Scientist: The target is a co-chaperone DjlA N-terminal domain-containing protein from Methyloceanibacter. Its largely helical site mixes greasy side chains with charged ones, so how does a nanobody cover the first kind while accommodating the second?

The target sequence is MKASKEEVAGSMGTDADWVLKAMVAVAASDGHLDSREVGLIQQVYEDRTGRKLTADEVARAVDANARGDVLAQFGAASKTLDMETKEEMVRAAYLVLLADDRIAGEERKKLKDISGALQIPEIHFGAILEDLALWLAKIKG

The starting nanobody is QLQLVESGGGLVQAGGSMRLSCAASRNLRLYLVGWHRQAPGKQRELVAKIFLGIINYADSVKGRFTISRDNTKNTVYLQMNSLKVEDTAVYYCAAIKFFSGREYWGQGTQVTVSS

This is the structural model for those sequences.
Amino acid sequence: MKASKEEVAGSMGTDADWVLKAMVAVAASDGHLDSREVGLIQQVYEDRTGRKLTADEVARAVDANARGDVLAQFGAASKTLDMETKEEMVRAAYLVLLADDRIAGEERKKLKDISGALQIPEIHFGAILEDLALWLAKIKG
Amino acid sequence: QLQLVESGGGLVQAGGSMRLSCAASRNLRLYLVGWHRQAPGKQRELVAKIFLGIINYADSVKGRFTISRDNTKNTVYLQMNSLKVEDTAVYYCAAIKFFSGREYWGQGTQVTVSS
């Protein structure tokens, strides 16, 4: 018999599941995901894991995000997550923000809040943002 | 390993149109994808690039060429209109993976524009 959702969360506490949570946290901040955002989230997950993420799994992540305190979850997880995973969470969340042409200061502030909850040092967060800015400059060139 | 295969090249009269396709072995959504061309005796140049809907063109092709992407077919297109003899080149599809910077190139397809 499968355990409750909380007991399954231990098995879903993989690094890729945390990356998924970060993307959903920024994408669903207005309560909705469009098909572009769902597709991007699925692609990032598949690139990291080699496993396809189903639409049902995305929907469950959105529901869990709406019902939980995601920043508290990131804070608790920060004690066990390595820096590489934390960086990937921030980078993946940034891709979602970049892909959504409606996203502005509120969602960028959410990214900073996630980084703070993960206890990423400010200078390290700045370095992540600089690397992303270099990528954006390569696109616009 | 990402594999890229260009198709759609050939011979076309000046003023004509042609569409190139770059078929990928996996989804290109997280890649900066570009079309490049190399005319005989010249350096390879960027023609058009696309990442997450952000598009950029070389000045020499603006208004005549259109890059687009179909993620359901893992394919990037280059629609070339109002072709000129100067557009004659081998056209290459290239993709750069987000963050890692790994570059992948196709073998190229010849486009020849006759006067």

Colleague: We can compare swaps one at a time against the best variant so far, the working design. All structures and binding effects here are computed predictions, not laboratory measurements. Numbering is sequential along each chain, with no antibody scheme.

Scientist: What happens to binding with I to Y at position 54, in CDR2?

Colleague: It is predicted to improve. Tyrosine keeps isoleucine's contacts with target L98, I139 and K140 and adds hydrogen bonds to the target's D101 and L98 backbone. Either the larger ring or its hydroxyl could be responsible. Y54 enters the working design.

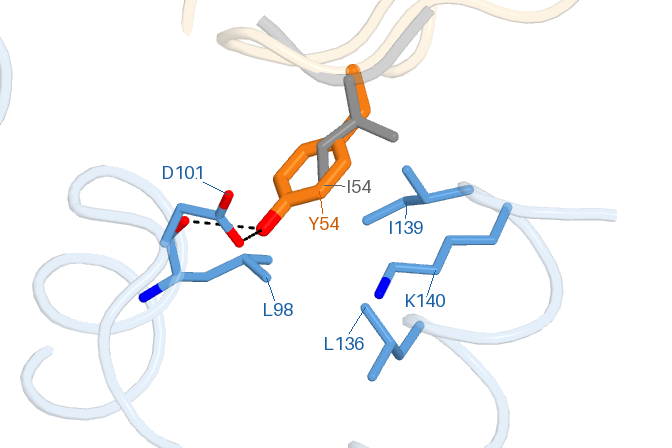
I to Y at position 54, with the old side chain gray, the new one orange, and target L98, D101, L136, I139 and K140 blue. Only one of the repeated predictions is pictured each time, with dashes for its possible hydrogen bonds; the discussion ignores those that don't recur across predictions.

Scientist: With I to Y at position 96, in CDR3, would the binder hold on more firmly?

Colleague: No, less firmly, by prediction. Isoleucine rests against target W135, whereas tyrosine only grazes W135 and K138. The compact, branched side chain probably fits better, and I96 stays.

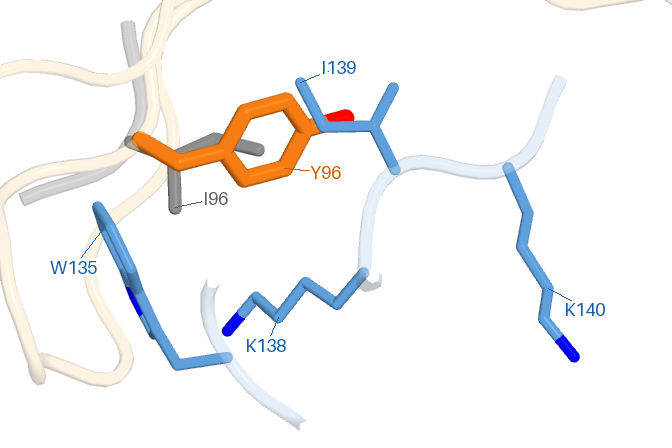
I to Y at position 96, near target W135, K138, I139 and K140.

Scientist: Tell me plainly whether R to L at position 29, in CDR1, helps or harms.

Colleague: It helps predicted binding. Arginine touches target G39, L40 and Q43 and hydrogen-bonds to the G39 backbone. Leucine keeps only L40 and Q43, but a nonpolar side chain may suit L40 better. Contacts also shift elsewhere, with binder F99 reaching target V44, for example. L29 is carried forward.

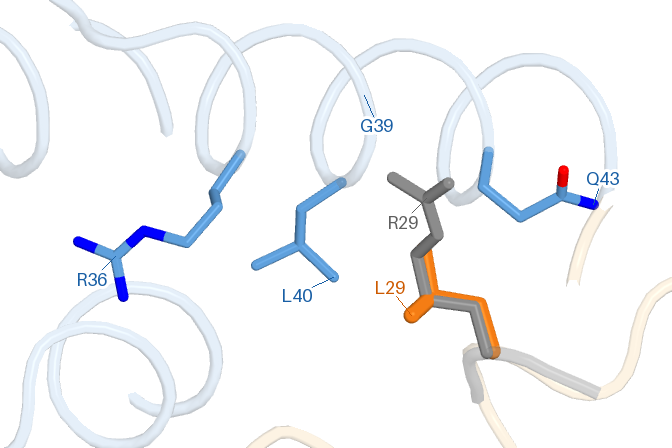
R to L at position 29, near target R36, G39, L40 and Q43.

Scientist: How would you describe the impact of F to M at position 51, in CDR2?

Colleague: Strongly negative, the predictions say. Phenylalanine lies against target L95, W135 and I139, while methionine reaches only I139. A flexible chain apparently cannot replace the broad ring on this hydrophobic patch.

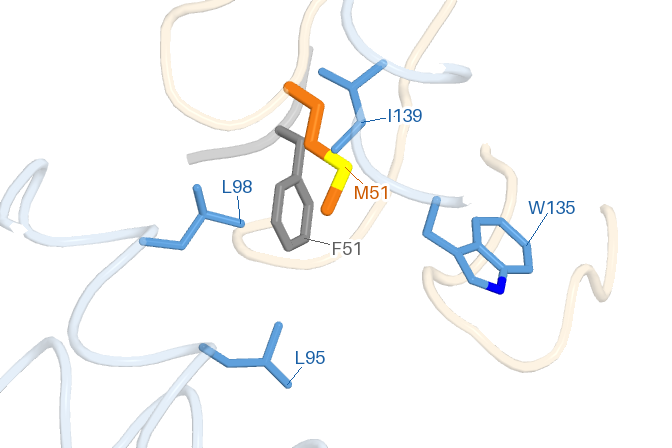
F to M at position 51, near target L95, L98, W135 and I139.

Scientist: Is L to W at position 30, in CDR1, a downgrade from the working design?

Colleague: Yes, a large predicted downgrade. Leucine nestles against target Q43, V44 and D47. Tryptophan may be too bulky for that helix face, but its modelled placement is too uncertain to tell.

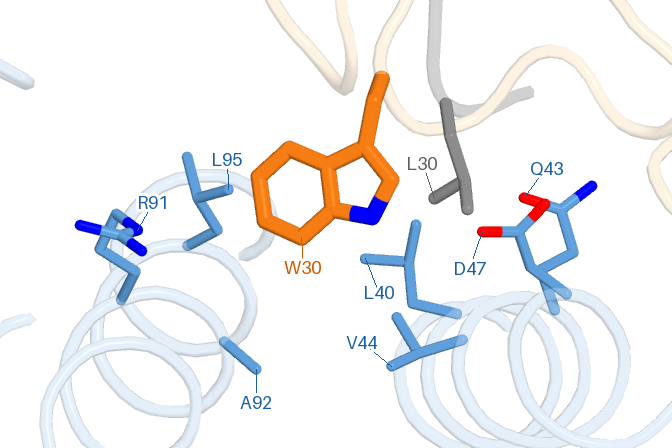
L to W at position 30, with target residues including Q43, V44 and D47.

Scientist: True or false: with F to W at position 51, the binder no longer binds as well.

Colleague: True, it is expected to bind far less well. Tryptophan keeps phenylalanine's partners and adds target L98, but binder L30, L32 and L52 lose touch with target D47, K138 and A99, respectively. Accommodating the bigger ring seems to unsettle the wider interface.

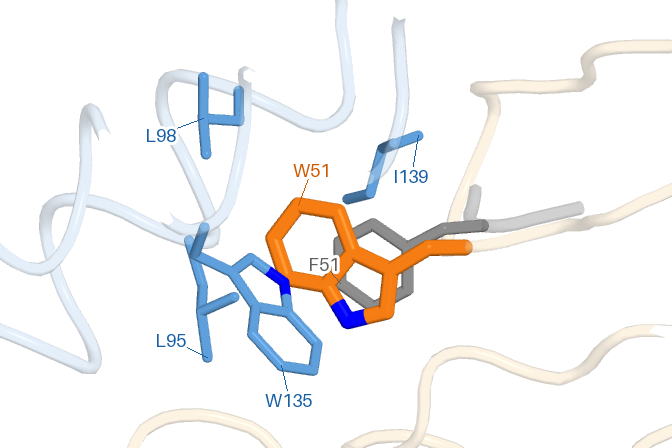
F to W at position 51, near target L95, L98, W135 and I139.

Scientist: What happens if we go with Y to L at position 54?

Colleague: Predicted binding gets much weaker. Tyrosine covers target L98, I139 and K140 and hydrogen-bonds to D101. Leucine cannot be placed reliably, so a preference for an aromatic ring here is only an inference.

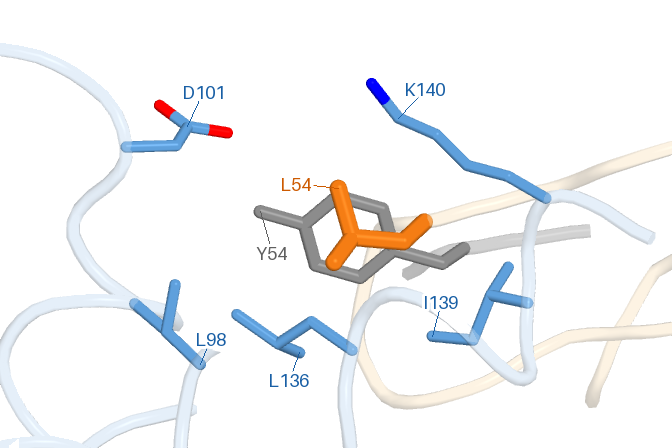
Y to L at position 54, near target L98, D101, I139 and K140.

Scientist: Would F to N at position 51 give a firmer hold?

Colleague: No, a far looser one is predicted. This trial yields no trustworthy geometry, but small, polar asparagine is presumably a poor partner for target L95, W135 and I139. F51 stays.

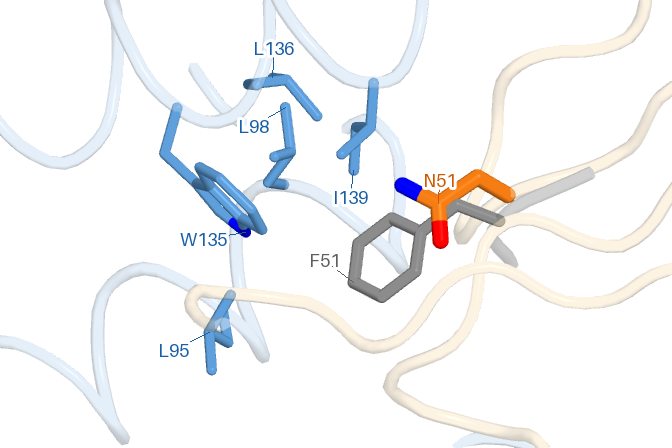
F to N at position 51, near target L95, L98, W135 and I139.

Scientist: Does L to I at position 29 help or harm?

Colleague: It harms computed binding. Both isomers touch target L40 and Q43, so the local contacts don't explain it. Binder L32 does lose target I139, perhaps because branching nearer the backbone shifts the loop.

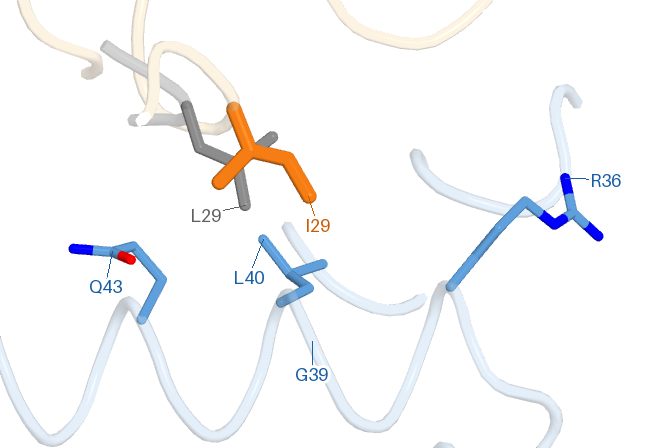
L to I at position 29, near target R36, G39, L40 and Q43.

Scientist: What is the impact of K to Q at position 49, in CDR2?

Colleague: Very negative, by prediction. Both residues hydrogen-bond to the backbone of target K138. Elsewhere, binder N56 loses its bond to the target's K140 backbone, and binder F98 leaves target R91. Lysine's reach or charge may help seat the binder at this helix end.

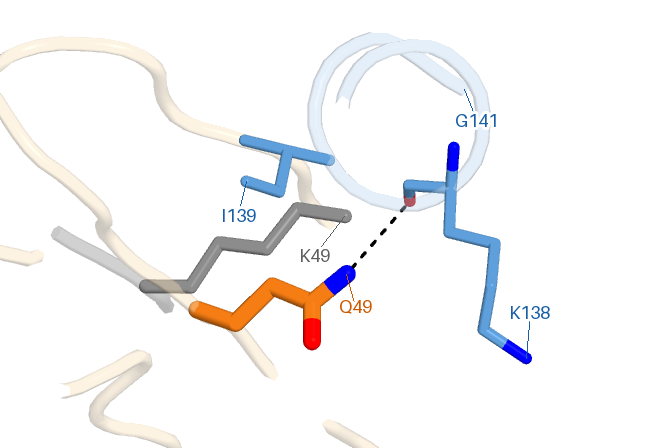
K to Q at position 49, near target K138, I139 and G141.

Scientist: Should we consider L to W at position 32, in CDR1, a downgrade?

Colleague: Yes, a severe one in the predictions. Leucine contacts target W135, K138 and I139. Tryptophan loses K138, although binder K49 gains contact with target I139. The large ring may fit poorly, but the contacts hardly explain so big a drop.

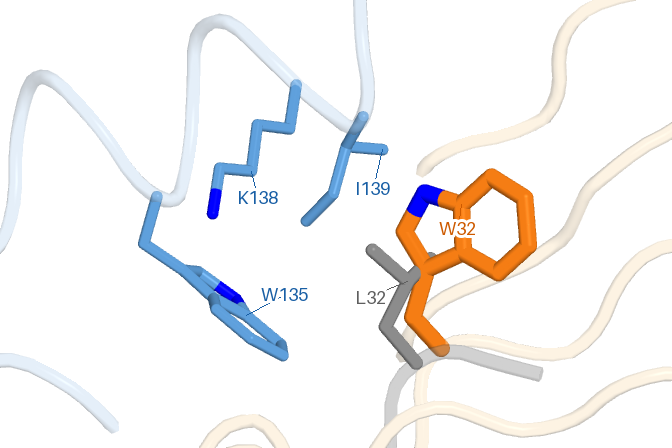
L to W at position 32, near target W135, K138 and I139.

Scientist: True or false: K to D at position 97, in CDR3, weakens binding.

Colleague: False; it is predicted to bind better. Lysine's salt bridge to target D47 disappears, and aspartate merely brushes target W135. Meanwhile, binder N27 gains a hydrogen bond to target Q43, and binder L30 loses target D47. The reason is unclear, though a salt bridge may barely repay the cost of stripping water from its charges. D97 joins the working design.

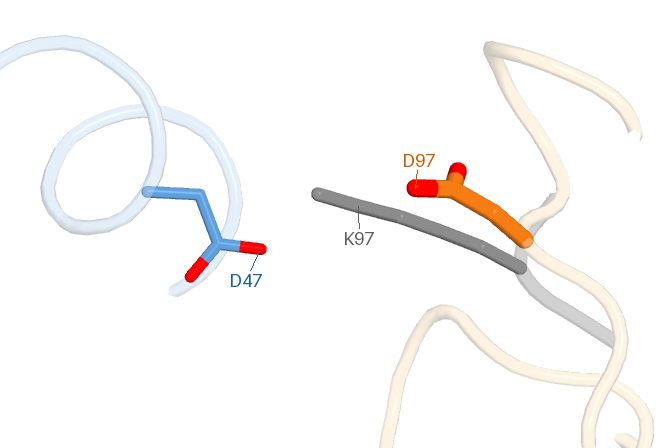
K to D at position 97, shown with target D47.

Scientist: What happens with Y to F at position 54?

Colleague: Nothing really; predicted binding is roughly unchanged. Both rings lie on target L98, I139 and K140, and the working design already lacks the hydrogen bond to target D101. That suggests the ring matters more than the hydroxyl. Y54 stays.

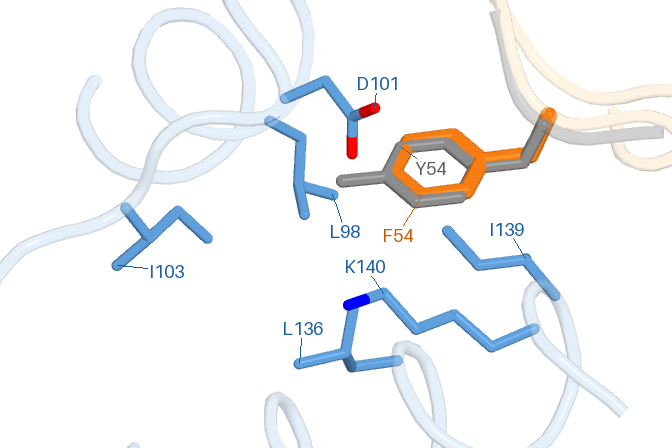
Y to F at position 54, near target L98, D101, I139 and K140.

Scientist: Would the binder hold more firmly with F to I at position 98, in CDR3?

Colleague: No, much less firmly, as modelled. Phenylalanine spans target R91, Y94, L95, L132 and W135. Isoleucine probably cannot bridge them, though where it sits is uncertain.

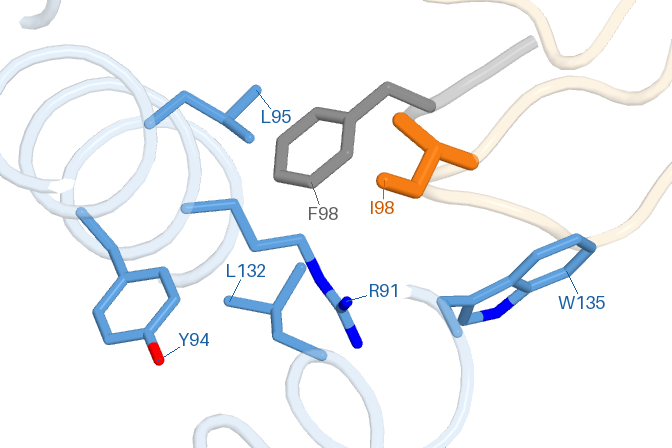
F to I at position 98, near target R91, Y94, L95, L132 and W135.

Scientist: Plainly, does L to Q at position 32 help or harm?

Colleague: It harms predicted binding. Glutamine keeps target W135 and I139 but loses K138, and binder N27 loses its bond to target Q43. A polar amide likely suits this greasy surface less well, so L32 stays.

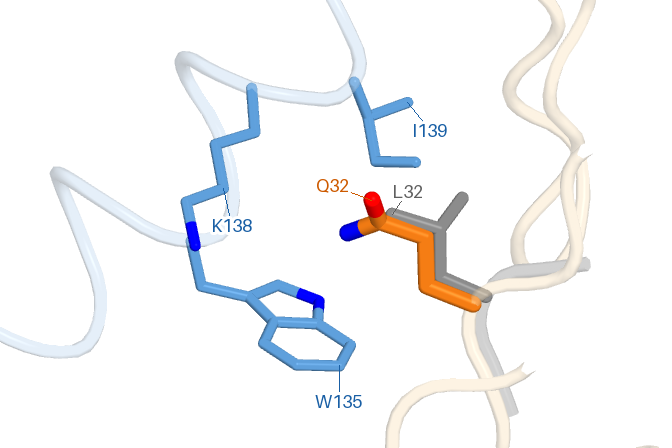
L to Q at position 32, near target W135, K138 and I139.

Scientist: Which variant ranks highest overall?

Colleague: The one combining L29, Y54 and D97. It is predicted to bind far better than the start, with a confidently modelled interface.

Its sequence is QLQLVESGGGLVQAGGSMRLSCAASRNLLLYLVGWHRQAPGKQRELVAKIFLGYINYADSVKGRFTISRDNTKNTVYLQMNSLKVEDTAVYYCAAIDFFSGREYWGQGTQVTVSS

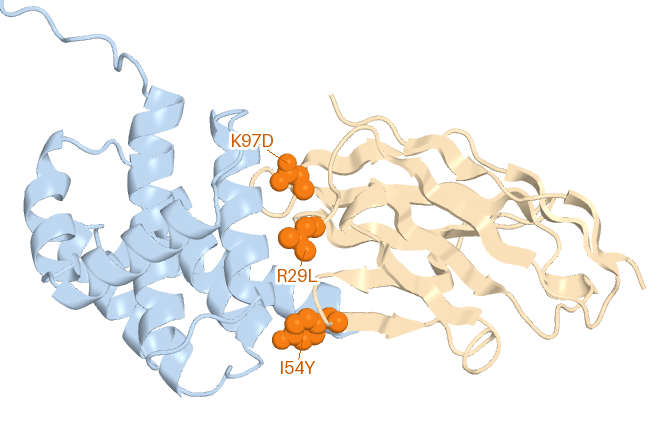
The final complex, with the target pale blue, the binder pale orange, and side chains that differ from the start as orange spheres.

Scientist: So what does this target want from a binder?

Colleague: The predictions favor well-fitted aromatic rings over the target's L95, L98, W135 and I139 surface: phenylalanine at binder positions 51 and 98, and tyrosine or phenylalanine at 54. Around them, they favor leucine at 29, 30 and 32, isoleucine at 96, lysine at 49 to meet the target backbone, and aspartate over lysine at 97. They argue against extra bulk at 30, 32, 51 and 96, polar amides at 32 and 51, and giving up the ring at 51, 54 or 98.